Designing a minibinder against a dienelactone hydrolase domain-containing protein

The target is a dienelactone hydrolase domain-containing protein from Chloroflexota.

Target sequence: MLERVQAPVLEIWGEDDQVVSVEDMRRLRGVLESNRKTYEFALFPGMPHGWMNSTMPGRYRPKETEQAWSMILDFMERVHAGEFPDDRVIWRFQSNIALDYDFTKKVRLA

Starting binder sequence: MSLKDRIREVLEEALEELEDEIGPVTLKVFVKPDGRIVVFINPEDPDELFSEEEIEALAKALRRYLREFESEVSRIEIYMDRKGVKINFTR

All structures and binding effects here are computed predictions, with no experiments behind them.

What does Glu77Leu, in the binder's third strand, do to the starting design, our first baseline?

Result: Predicted affinity is far lower. Glu77 lies against target Arg92 and forms a salt bridge with it. Leucine cannot pair with that charge, which may be why the binder no longer finds a reliable placement.

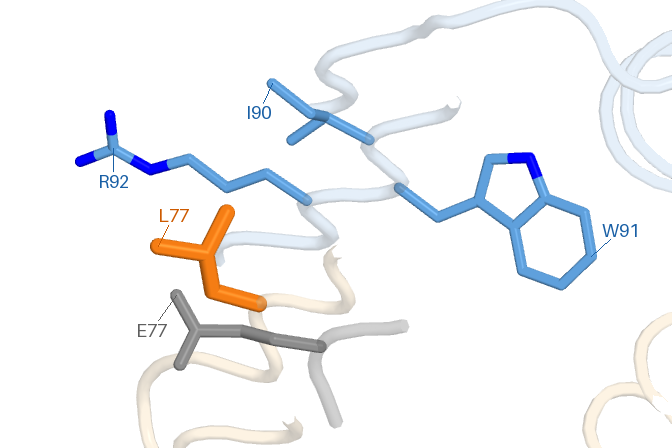
Glu77Leu near target Ile90, Trp91 and Arg92, with the old side chain gray, the new one orange and target residues blue. The close-ups each come from a single predicted structure, whose polar contacts are dashed; the description keeps to bonds found in a majority of the models.

How does Arg63Glu, a charge reversal in the binder's second helix, fare?

Result: The calculation strongly disfavors it. Arg63 forms a salt bridge with target Glu33, whereas the variant has no dependable binding position. Placing one acid opposite another probably causes repulsion.

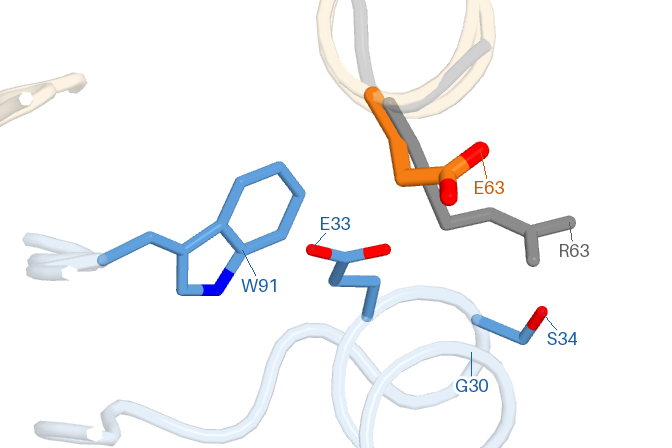
Arg63Glu near target Glu33 and Trp91.

What about Ile55Arg, earlier in that helix?

Result: Predicted affinity is about the same, so the baseline stays. Ile55 only grazes target Arg36, and arginine makes no lasting contact. Elsewhere, binder Glu56 gains a salt bridge to Arg36, while binder Met80 loses touch with target Trp91.

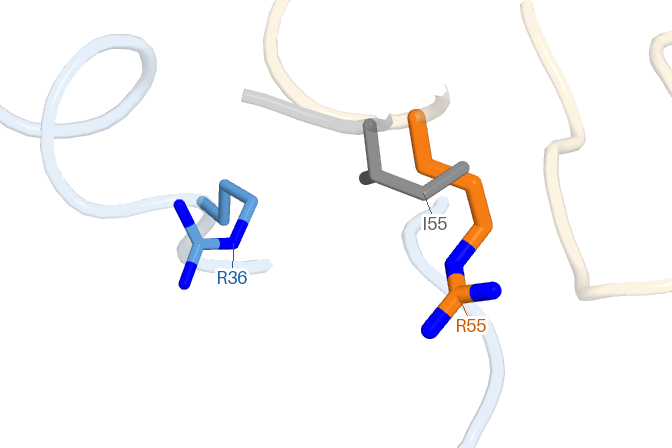
Ile55Arg near target Arg36.

What happens with a neutral, polar side chain at binder position 63, Arg63Gln?

Result: The modelled interaction gets weaker. Glutamine still rests against target Glu33 but loses the salt bridge and adds no contact of its own. A new bridge between binder Glu70 and target Arg26 apparently does not compensate.

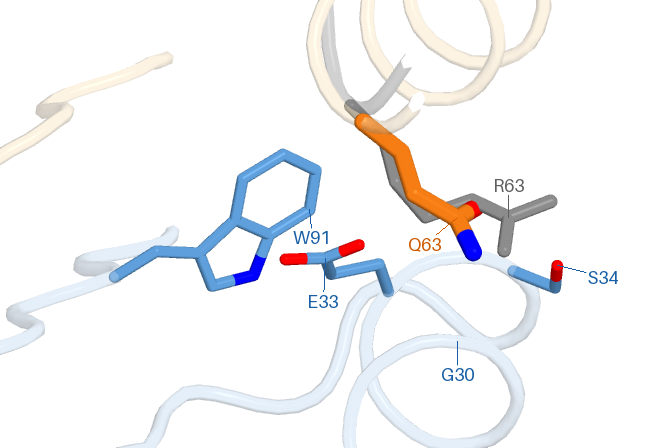
Arg63Gln beside target Glu33 and Trp91.

How does the binder's third strand respond to Asp81Ile?

Result: Predicted affinity decreases sharply. Asp81 sits against target Arg88 in a salt bridge, and with isoleucine the binder's placement becomes uncertain. The charge pair likely anchors this end of the strand.

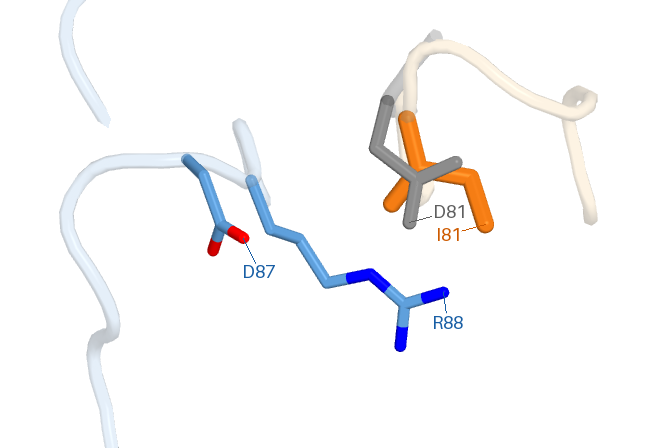
Asp81Ile overlaid on the baseline pose, with target Asp87 and Arg88.

What does a longer side chain in the second helix, Ala59Met, bring?

Result: The predicted effect is roughly neutral, and alanine stays. Methionine keeps alanine's contact with target Trp91 and also reaches target Val89. There seems to be room for it, but extra contact need not mean a better design.

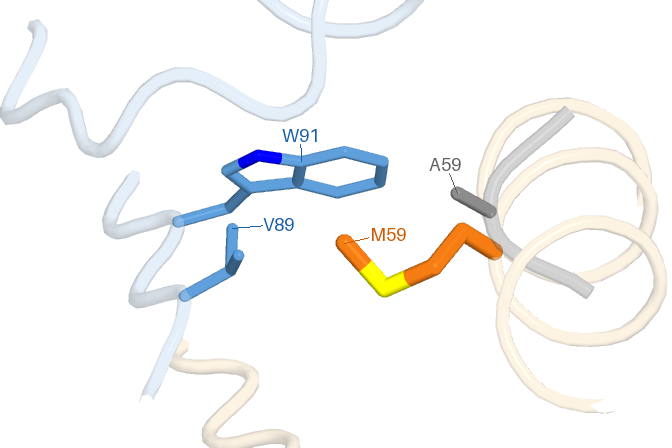
Ala59Met with target Val89 and Trp91.

What if Tyr79Asp replaces a ring in the third strand with a short acid?

Result: The predicted effect is negative. Tyr79 lies against target Arg88 and Ile90 and hydrogen-bonds to target Arg92. Aspartate keeps the Ile90 contact and forms a salt bridge with Arg88, but loses the hydrogen bond. It may be too short to cover this surface well.

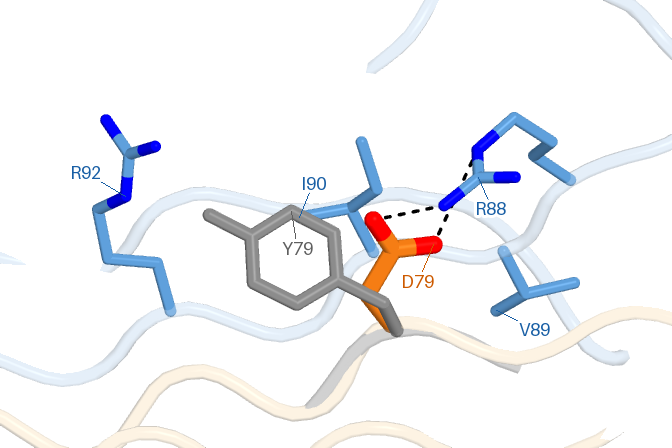
Tyr79Asp among target Arg88, Ile90 and Arg92.

And the longer acid, Tyr79Glu?

Result: Predicted affinity hardly moves from the baseline, which keeps tyrosine. Like aspartate, glutamate pairs with target Arg88, touches Ile90 and lacks the bond to Arg92. These contacts do not explain why the acids differ, though reach may matter.

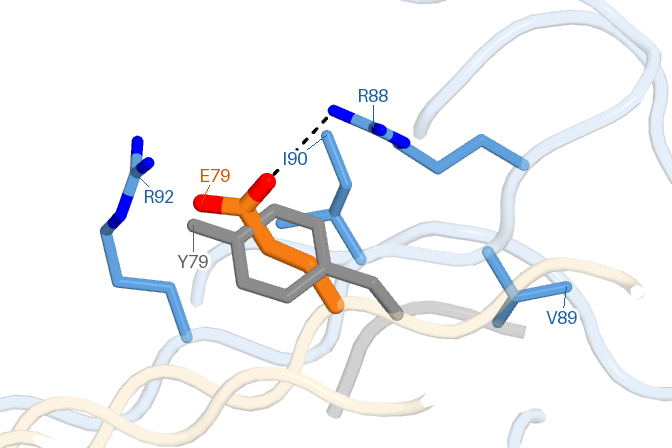
Tyr79Glu among target Arg88, Ile90 and Arg92.

What follows from Glu70Lys in the second helix?

Result: The modelled interaction gets much weaker. Glu70 forms a salt bridge with target Arg29 and leans on target Phe93. Lysine yields no convincing complex, plausibly because it removes that pairing and brings a positive charge toward the arginine.

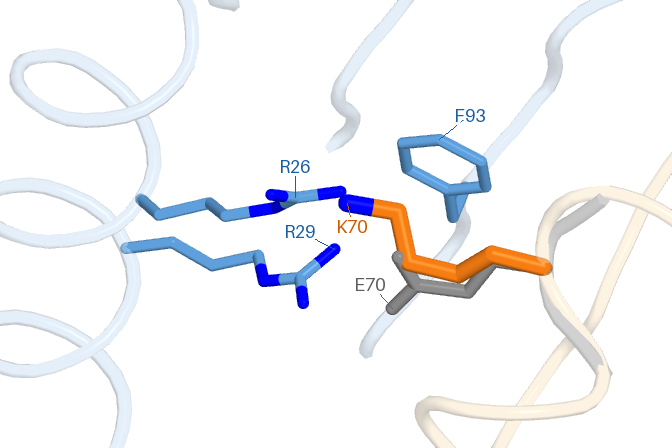
Glu70Lys overlaid on the baseline pose, with target Arg26, Arg29 and Phe93.

How does Arg63Pro, a proline within the second helix, turn out?

Result: Predicted affinity is far higher, and this design becomes the baseline. Proline gives up the salt bridge to target Glu33 but still touches that residue and now meets target Trp91. Binder Ala59 also gains contact with target Arg36, while binder Val73 loses a backbone hydrogen bond to target Ser95. Proline often disrupts helices, yet here its compact nonpolar ring may fit against the tryptophan in a way the longer polar side chains do not.

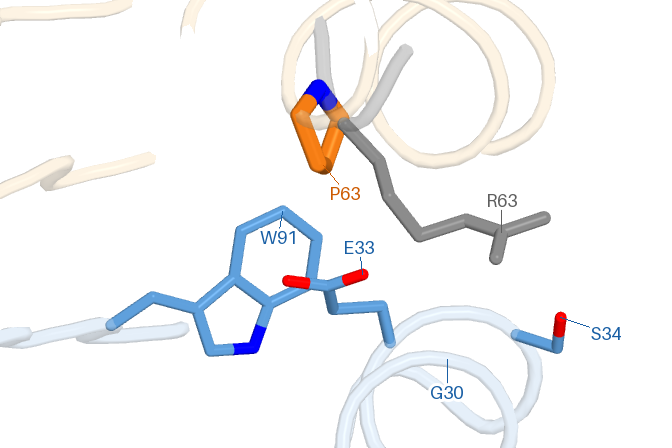
Arg63Pro beside target Glu33 and Trp91.

With Pro63 in place, what does Ala59Arg do one helical turn away?

Result: It is disfavored by the calculation. Like alanine, arginine touches target Arg36 and Trp91, and it adds a hydrogen bond to the backbone of target Glu33. However, its positive charge lies close to Arg36, and the repulsion probably outweighs that gain.

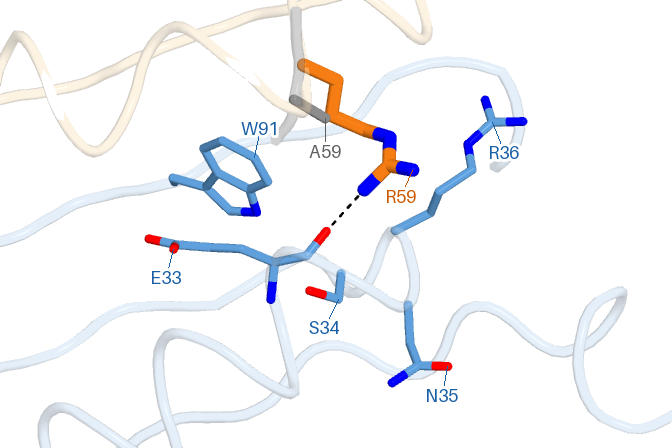
Ala59Arg with target Glu33, Arg36 and Trp91.

What if binder position 70 turns nonpolar, through Glu70Leu?

Result: The predicted effect is strongly negative. Glutamate's contacts with target Arg29 and Phe93 give way to an unsettled complex. Leucine could in principle suit the phenylalanine, so the missing negative charge is the likelier cause.

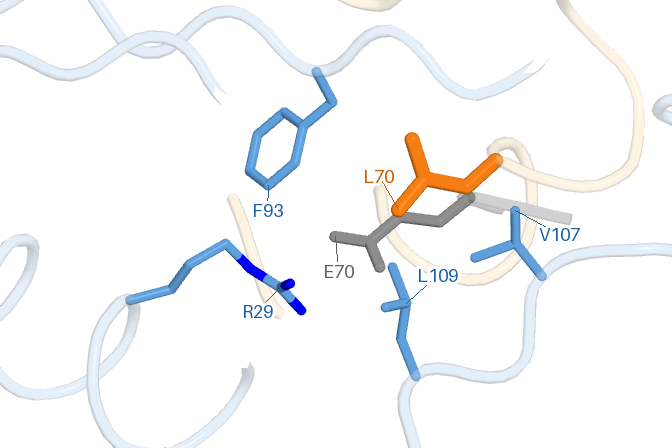
Glu70Leu near target Arg29 and Phe93.

How does Glu70Ile, which branches closer to the backbone, compare with the baseline?

Result: Predicted affinity is again far lower. Isoleucine cannot form the salt bridge to target Arg29, and no trustworthy arrangement emerges. Together, lysine, leucine and isoleucine suggest that this position needs its acid.

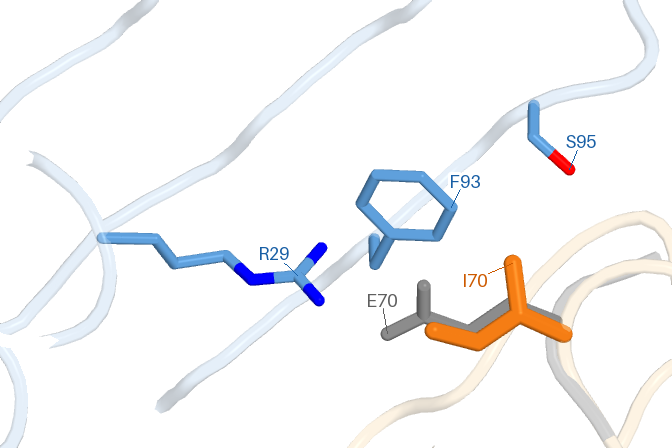
Glu70Ile overlaid on the baseline pose, with target Arg29 and Phe93.

What comes of Leu66Tyr, also in the second helix?

Result: Predicted affinity increases, and Tyr66 joins Pro63 in the baseline. Leucine has no consistent contact with the target, whereas tyrosine hydrogen-bonds to target Glu33 and rests against target Trp91. A ring tipped with a hydroxyl appears well suited to a patch where an aromatic residue adjoins an acid.

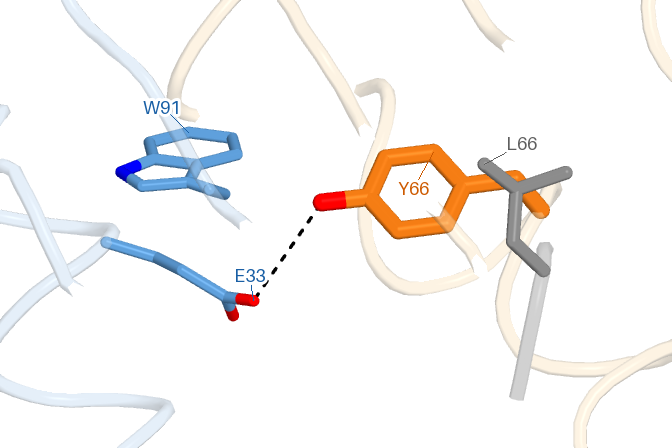
Leu66Tyr with target Glu33 and Trp91.

Back on the third strand, what does Tyr79Ile do?

Result: The modelled interaction is about as strong as before, and tyrosine remains. In this baseline Tyr79 touches target Ile90 and Arg92 and hydrogen-bonds to the latter. Isoleucine touches target Arg88 and Ile90, so that hydrogen bond looks dispensable.

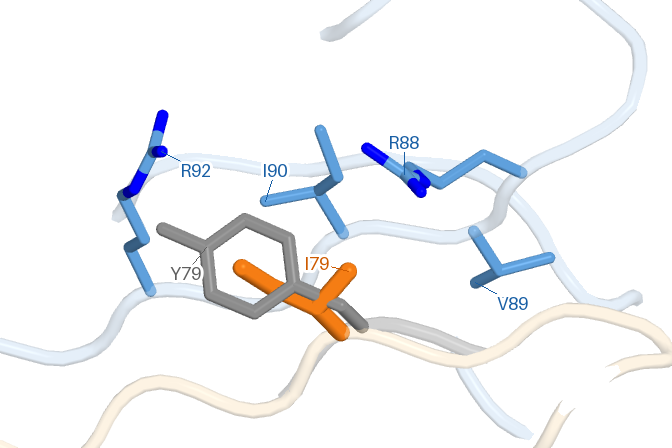
Tyr79Ile among target Arg88, Ile90 and Arg92.

What about Arg75Leu, near the start of that strand?

Result: The calculation has no clear preference, and the change is not kept. Leucine preserves contact with target Gln94 but loses arginine's hydrogen bond to it. Backbone hydrogen bonds appear from binder Glu70 and Val73 to target Ser95 and Asn96, respectively, while binder Tyr66 loses its bond to target Glu33. The gains and losses may cancel.

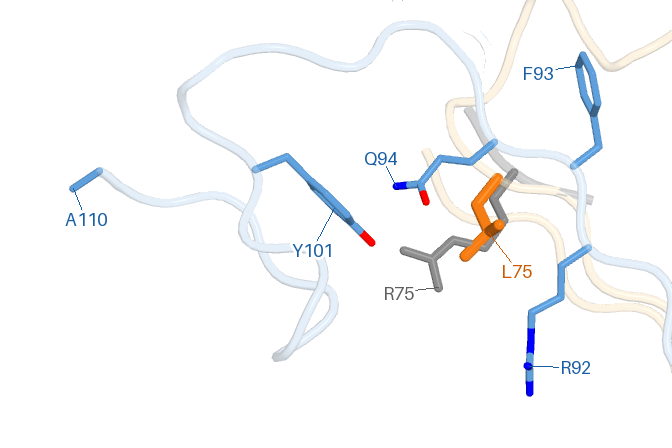
Arg75Leu near target Arg92, Phe93 and Gln94.

How does Lys60Arg, exchanging positive side chains in the second helix, fare?

Result: Predicted affinity is essentially unchanged, and lysine stays. Neither side chain holds a contact with the target, which probably explains the indifference.

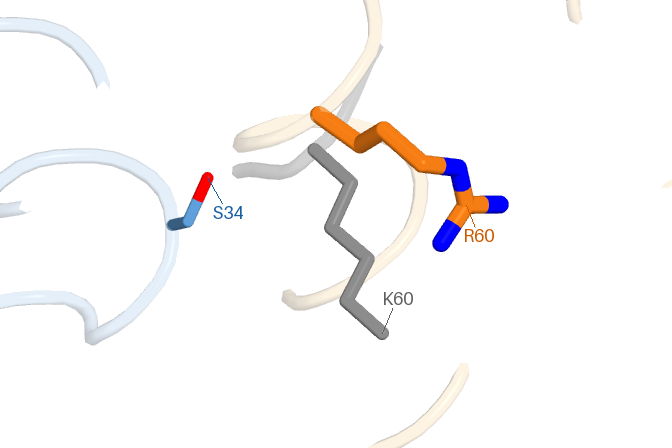
Lys60Arg near target Ser34.

What happens when Glu77Tyr puts another ring on the third strand?

Result: Predicted affinity decreases greatly, so the change is dropped. Tyrosine touches target Ile90 and Arg92 but loses glutamate's salt bridge to Arg92. Binder Tyr79 also loses its hold on that arginine, and binder Arg75 now brings a like charge close to it. As with leucine here, an uncharged side chain seems a poor substitute for the acid.

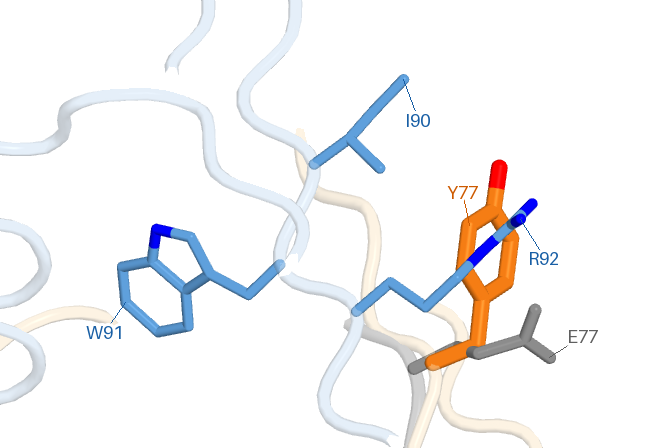
Glu77Tyr with target Ile90, Trp91 and Arg92.

The best design overall carries Arg63Pro and Leu66Tyr. Its interface is modelled with confidence, and its predicted affinity is far higher than that of the starting design.

Final binder sequence: MSLKDRIREVLEEALEELEDEIGPVTLKVFVKPDGRIVVFINPEDPDELFSEEEIEALAKALPRYYREFESEVSRIEIYMDRKGVKINFTR

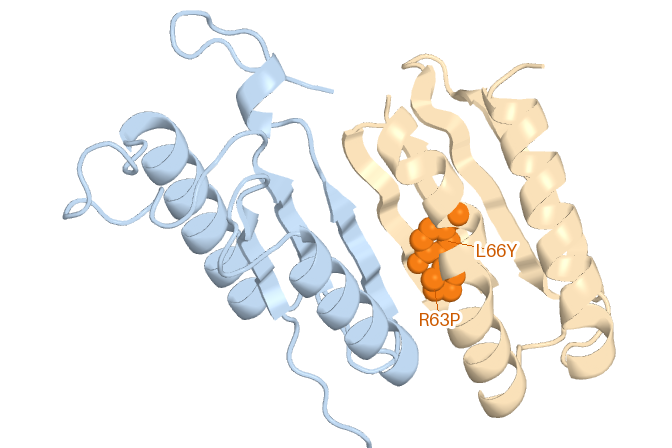
The final complex, with the target pale blue, the binder pale orange and the changed side chains, Pro63 and Tyr66, as orange spheres.

The predictions favor a binder that pairs its strand with the target's, using backbone hydrogen bonds from binder Ser74, Ile76, Ile78 and Met80 to target Ser95, Phe93, Trp91 and Val89, respectively. They favor acids facing the target's arginines: binder Glu70 at Arg26 and Arg29, Glu77 at Arg92, and Asp81 at Arg88. Over target Glu33 and Trp91, they prefer a compact proline at binder position 63 and a hydrogen-bonding aromatic ring at 66.

Binder positions 55, 60 and 75 tolerate the changes tried, 59 accepts alanine or methionine, and 79 accepts tyrosine, glutamate or isoleucine. The predictions argue against glutamate or glutamine at 63, arginine at 59, aspartate at 79 and, most consistently, giving up the acids at 70, 77 and 81.